# Substitutions in a nanobody facing an anti-sigma factor antagonist

A lone arginine stands out among the glutamates and small hydrophobic residues of this binding site. It belongs to the target, an anti-sigma factor antagonist from Actinomycetota, where a strand and a neighbouring helix face a 126-residue nanobody.

Target sequence: MAAHSLSLEVDRREDGAPCLIVGGEIDLSTAPALEEAAGALLDERPNTLVLDFAGVPFCDSSGIGVLVRLYNRATVIGCRLVVRRPTVNVRGVLDMTSLTRVLRIDGDQPDASPTT

Starting nanobody: QVQLQESGGGLVMTGGSLRLSCAVSGRNSRDLNMAWFRQAPGKEREFVSGMYGITGKTYSADSVKDRFTISRDKTKNTVYLQMNSLKPEDTAVYYCAAGGKYLYDSLSDESAYKYWGQGTQVTVSS

The predicted pose of the binder on its target:
């Protein structure tokens, strides 16, 4: 049971707009850390919060719950919540749970399978 | 690159107070975890106090937690260590450290910090 394997880092544009770069699996043990970090960024009331999921190979129902709550918080303050570069597996989960209907998804990652 | 410059050290009597400052510069330095470490002569460098960059939550070593407070001025991009009720045992070179991609890594883990200042001497006399 890995309790702290989620990597969280912020990259900001020149105007201060936050991009939370996420690495590792989002599950019951790591989802609270994601929610706390993203929540702190939403408390700044940005116009947009980007969650960069390029390093996220897996997101379960705990992670989906966090994304729903973050979306609702962002909507209340007029902030656009964007998920950027989800992996094929994570995008599939977002599609299956219909989050793609409410979240802006940007820059999907291709399948990691090599092609020529 | 991130650059750190400590200031505010000096000589103070037992029971006195000092405030250390760490000026932080560099792209994307605003959200880095920040910490103070100290090293007394002949001893290993040890954690004093730290702050998670995004959440602002703080943690201090047990030996100082009721006497030292870490804080940040976001507009000046400066981190402070308020040291009260100083003891001779607090005599050390104090270092500011910044780094970590991991919001919830242990703040006390020296290896998590990529950037370090040159240190400022604090001397507490009896």
């Amino acid at each position: 049971m890995a309790a702290h394997s989620l990597s969280l880092e912020v990259d900001r544009r020149e105007d201060g707009a936050p991009c939370l770069i996420v690495g590792g699996e989002i599950d019951l043990s790591t989802a609270p850390a994601l929610e706390e970090a993203a929540g702190a960024l939403l408390d700044e009331r940005p116009n947009t919060l980007v969650l960069d999921f390029a390093g996220v190979p897996f997101c379960d129902s705990s992670g989906i719950g966090v994304l729903v709550r973050l979306y609702n918080r962002a909507t209340v303050i007029g902030c656009r919540l964007v998920v950027r570069r989800p992996t094929v597996n994570v995008r599939g989960v977002l599609d299956m749970t219909s989050l793609t209907r409410v979240l802006r998804i940007d820059g999907d990652q291709p399948d990691a399978s090599p092609t020529t | 690159q991130v650059q750190l410059q400590e200031s505010g050290g000096g000589l103070v009597m037992t029971g006195g107070s000092l405030r250390l400052s760490c000026a932080v510069s560099g792209r994307n330095s605003r959200d880095l975890n920040m910490a103070w470490f100290r090293q007394a002569p002949g001893k290993e460098r040890e954690f004093v106090s730290g702050m998670y960059g995004i959440t602002g939550k703080t943690y201090s070593a047990d030996s100082v937690k009721d006497r030292f407070t870490i804080s940040r001025d976001k507009t000046k991009n400066t981190v402070y260590l308020q040291m009260n009720s100083l003891k001779p045992e607090d005599t050390a070179v104090y270092y500011c450290a910044a780094g970590g991609k991991y919001l919830y890594d242990s703040l006390s883990d020296e290896s998590a910090y990529k950037y370090w200042g040159q240190g400022t001497q604090v001397t507490v006399s009896s």

The structures and binding outcomes here are computational estimates, and none has been measured. Numbering is sequential along each chain, with no antibody scheme.

At the start, the binder's CDR1 meets target V10, D11 and that arginine, R12. CDR2 lies against the helix from E36 to L41, and CDR3 reaches L8 and A33. Each mutant is made from, and compared with, the best design so far, called the template.

## N28R/I54L/Y102M

Binder N28 hydrogen-bonds to target D11 and the R12 backbone, I54 rests on V10, A37 and L41, and Y102 only grazes L6, S7 and L8. The mutant is predicted to bind more tightly and becomes the template.

M102 packs against target L8 and forms a backbone-to-backbone hydrogen bond with it, so a flexible side chain may let CDR3 settle along the strand. L54 keeps the same hydrophobic partners, and R28 lies against R12 despite their like charges. Elsewhere, binder R27 gains a hydrogen bond to the V10 backbone, L103 meets S7, and R30 stops packing against R12. No single substitution can take the credit.

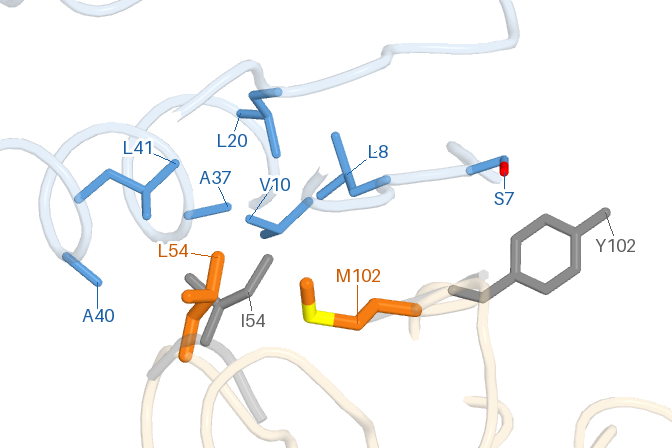
I54L and Y102M near target L8, V10, A37 and L41, with old side chains gray, new ones orange and target residues blue. Dashes in these pictures mark polar contacts in a single prediction; the text counts only contacts that most of the models share.

## G99M/G100H

In CDR3, G99 has no steady target contact and G100 just brushes target E9. Predicted affinity decreases, and the model finds no reliable placement for the binder. Glycine permits tight turns and takes little room, so either larger side chain could disturb the loop.

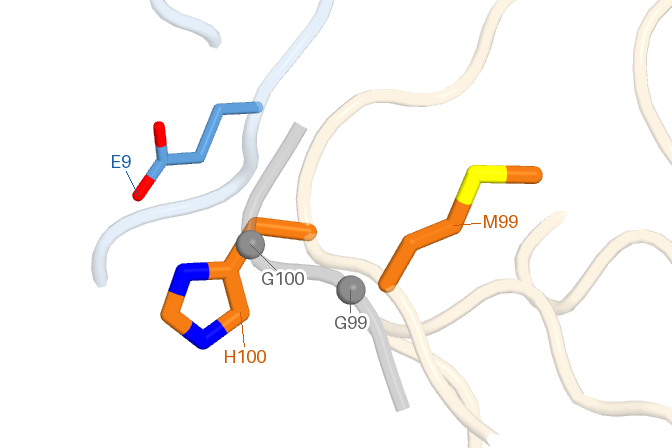
G99M and G100H beside target E9.

## R28S/L54N

Binder R28 leans on target R12, while L54 covers V10, A37 and L41. This pair is predicted to bind far worse, with no dependable pose. Asparagine probably suits the hydrophobic patch poorly, though shortening residue 28 may also contribute.

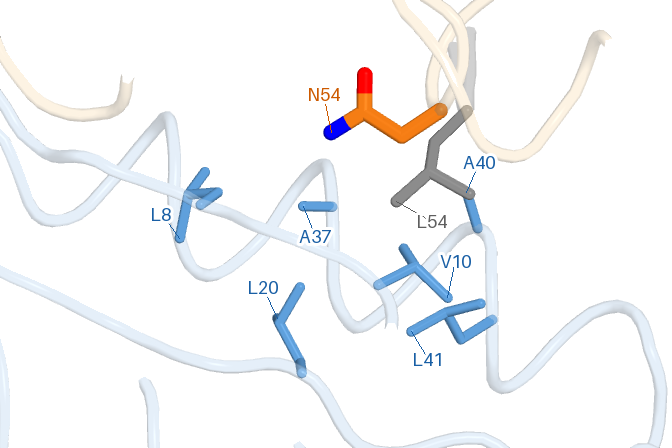
L54N near target V10, A37 and L41, with the mutant laid onto the template's pose.

## D31N

Binder D31 packs against target V10 and R12, forms a salt bridge with R12, and sits near the like-charged E44. Predicted affinity decreases sharply, and the docking becomes uncertain. Asparagine has nearly the same shape but no charge, which suggests that the salt bridge far outweighs any repulsion from E44.

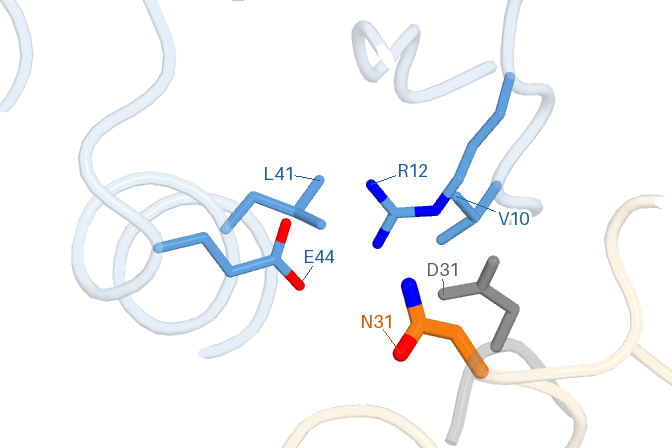
D31N near target V10, R12 and E44, with the mutant overlaid on the template's pose.

## R27S/R28M

Binder R27 hydrogen-bonds to the target's V10 backbone, and R28 lies along R12. By the model, the mutant is much less likely to bind and has no well-defined pose. CDR1 loses two positive charges facing an acidic target, and serine probably cannot span the distance R27 does, but the effects cannot be separated.

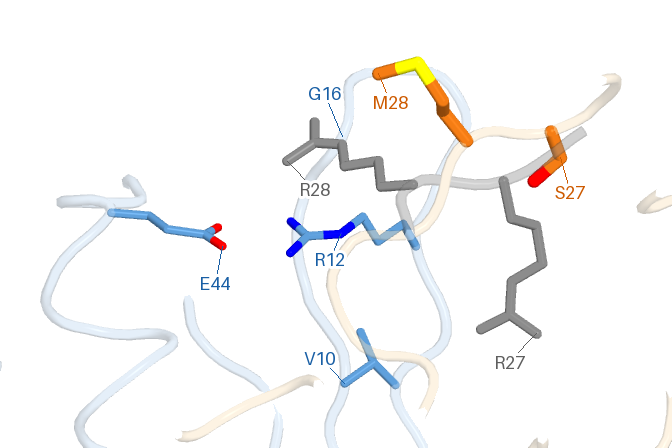
R27S and R28M near target V10 and R12, superposed on the template's pose.

## D31I/L54G

D31 supplies the salt bridge to target R12, and L54 the packing against V10, A37 and L41. Replacing both is predicted to weaken binding greatly, and no trustworthy arrangement emerges. Isoleucine cannot pair with a charge, and glycine has no side chain to cover the patch. Either loss might suffice.

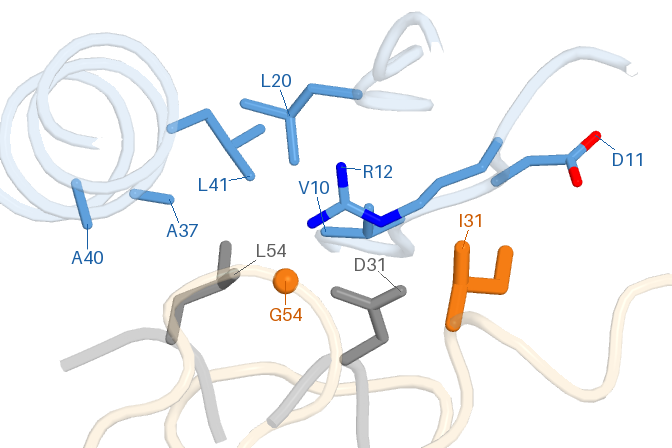
D31I and L54G with target V10, R12, A37 and L41.

## L103F/Y104L

Binder L103 rests on target S7, and Y104 on A33. Predicted affinity is about the same, so the template stays. F103 still lies against S7, while L104 touches T30 instead of A33. This end of CDR3 seems to tolerate some exchange among bulky side chains.

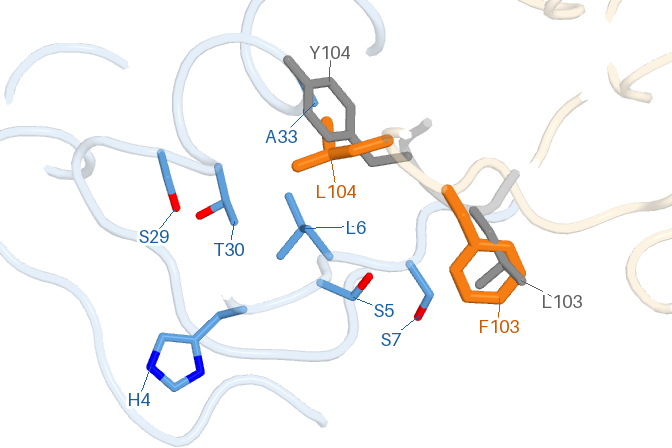
L103F and Y104L near target S7, T30 and A33.

## T55V

Binder T55, in CDR2, packs against E36 on the target helix. The mutant is predicted to bind better and is carried forward as the template.

V55 touches the same residue. Valine is threonine's shape with a methyl in place of the hydroxyl, so it may sit more comfortably against the nonpolar stem of the glutamate. The contacts alone do not explain the gain.

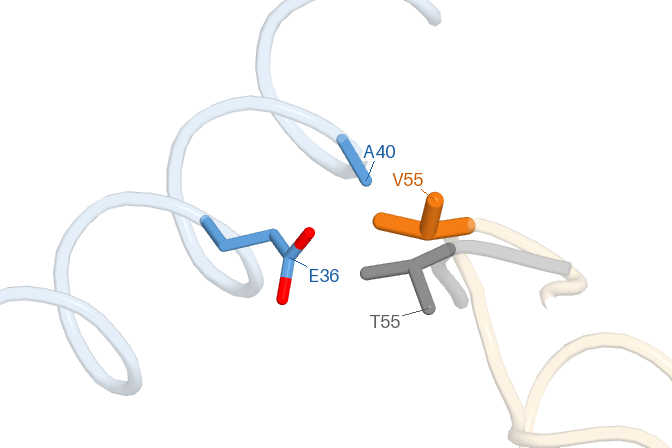
T55V beside target E36 and A40.

## R28N/D31S/M102Y

Binder R28 and D31 both contact target R12, and M102 holds L8 through side chain and backbone. The mutant is predicted to bind much more weakly, without a credible pose. Two substitutions restore starting residues, and the third removes the charge at 31. Given D31N, that loss alone could account for the result.

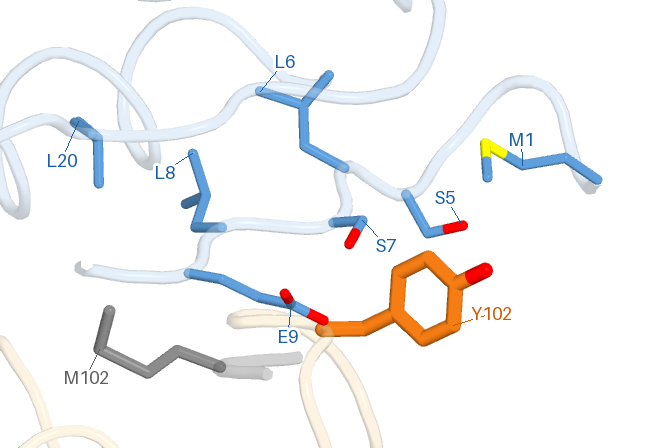
M102Y beside target L6, S7, L8 and E9.

## R27F/V55L/L103P

Binder R27 reaches the target's V10 backbone, V55 rests on E36, and L103 on S7. Together these substitutions are predicted to weaken binding severely, leaving the binder's position unresolved. Phenylalanine cannot make arginine's side-chain hydrogen bonds, proline constrains the backbone right beside M102, and leucine adds bulk at 55. Any of these could be responsible.

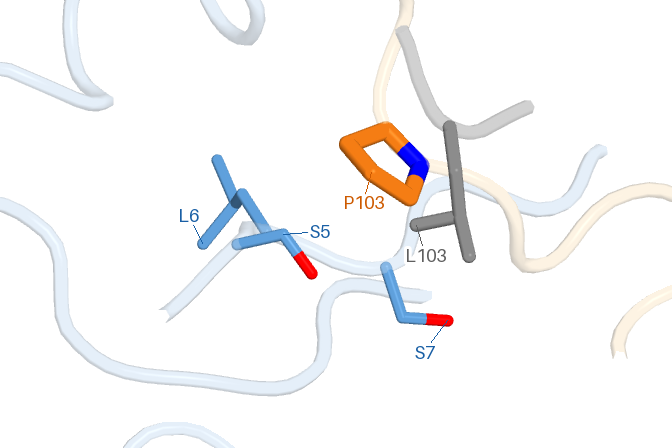
L103P near target S5, L6 and S7.

## D31N/V55S

Binder D31 pairs with target R12, and V55 lies against E36. Predicted affinity decreases steeply, and the model cannot place the binder with confidence. D31N has a similar effect by itself, so this says little about serine at 55.

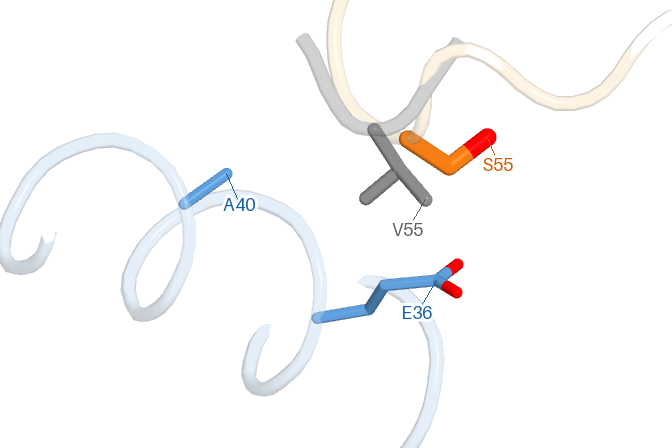
V55S near target E36 and A40, with the mutant laid onto the template's pose.

## D31N/L103N

Here the salt-bridging D31 changes along with L103, which packs against target S7. The model rates this mutant far less likely to bind and offers no reliable pose. The missing charge at 31 is again explanation enough, and it masks whatever N103 does.

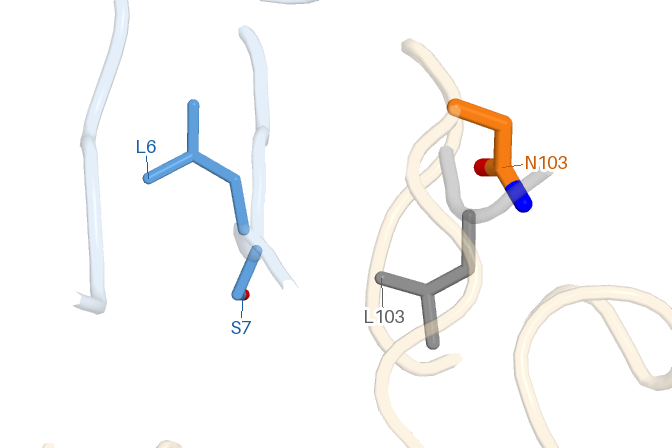
L103N beside target L6 and S7.

## G99M/Y104V

Binder G99 has no steady partner, and Y104 rests on target A33. Predicted affinity increases, making this the new template.

V104 packs against L6 and L8 as well as A33, so a compact side chain seems to fit between strand and helix better than a ring. Binder R27 also gains a salt bridge with target E9. M99 makes no steady contact, though it could act through the loop's shape. Its acceptance here points to G100H as the likelier problem in the earlier pair.

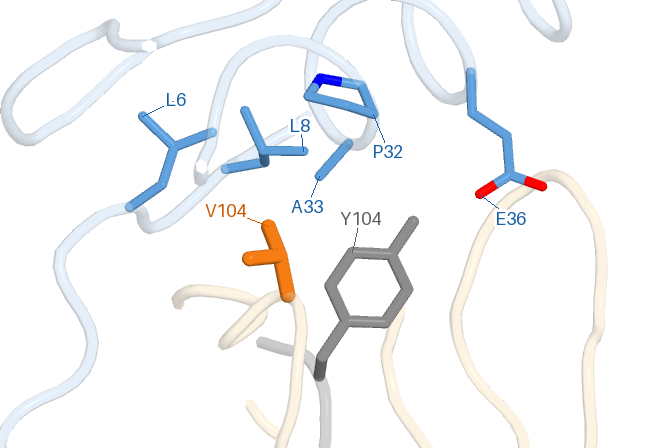
Y104V among target L6, L8 and A33.

## L103T

In this template, binder L103 makes only glancing contact with target L6 and S7. The mutant is predicted to bind worse. T103 just grazes L6, and neighbouring V104 loses its packing against L6, L8 and A33. Leucine may therefore help position the loop despite touching little itself.

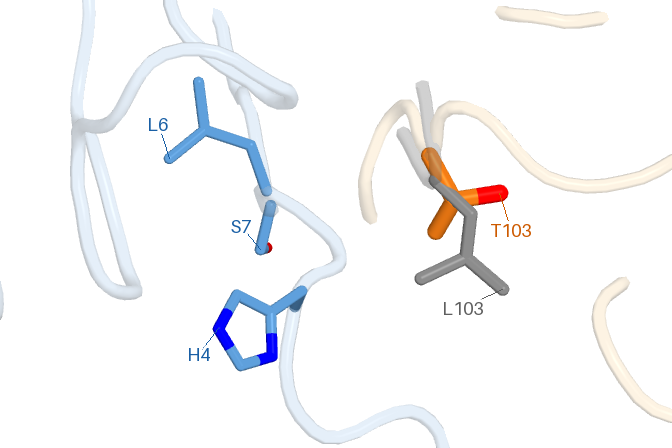
L103T near target H4, L6 and S7.

## R30L

Binder R30 now packs against target E44, forms a salt bridge with it and hydrogen-bonds to the A40 backbone, while lying near the like-charged R12. With leucine here, the nanobody is predicted to bind far more weakly and has no convincing pose. Leucine can make neither polar interaction, and removing the positive charge may also leave binder D31 less shielded from E44.

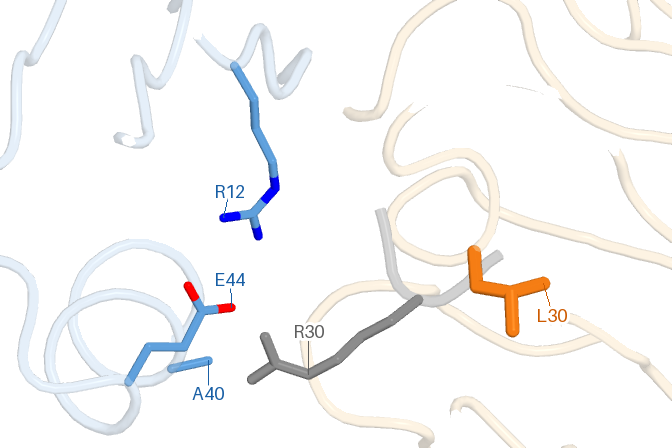
R30L near target R12, A40 and E44, overlaid on the template's pose.

## The resulting design

The best design carries N28R/I54L/T55V/G99M/Y102M/Y104V. It is predicted to bind far more tightly than the starting nanobody, with a confidently modelled interface.

Final sequence: QVQLQESGGGLVMTGGSLRLSCAVSGRRSRDLNMAWFRQAPGKEREFVSGMYGLVGKTYSADSVKDRFTISRDKTKNTVYLQMNSLKPEDTAVYYCAAMGKMLVDSLSDESAYKYWGQGTQVTVSS

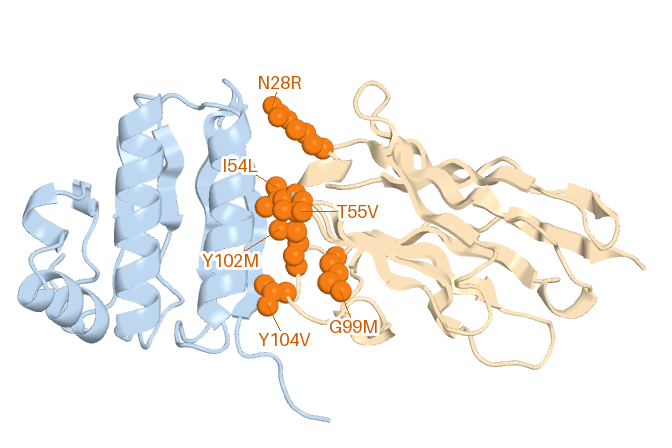
The final complex, with the target pale blue, the binder pale orange and side chains that differ from the start as orange spheres.

## What this target wants

The predictions favor complementary charges in CDR1. Single substitutions support an aspartate at binder position 31, facing target R12, and an arginine at 30, facing E44. R27 reaches E9 and the V10 backbone, and R28 packs against R12, but these two are only changed in combination.

In CDR2, the model favors a hydrophobic residue such as leucine at 54, over V10, A37 and L41, and valine over threonine at 55, against E36. Binder K57 also forms a salt bridge with E36 but is untested.

In CDR3, the favored set is methionine at 102 along target L8, a bulky hydrophobic residue at 103, and valine at 104 among L6, L8 and A33. The untested D105 adds a hydrogen bond to H4.

The clearest things to avoid are removing the charge at 30 or 31 and placing threonine at 103. Combined substitutions also caution, less firmly, against asparagine or glycine at 54, histidine at 100, proline at 103 and losing the arginines at 27 and 28.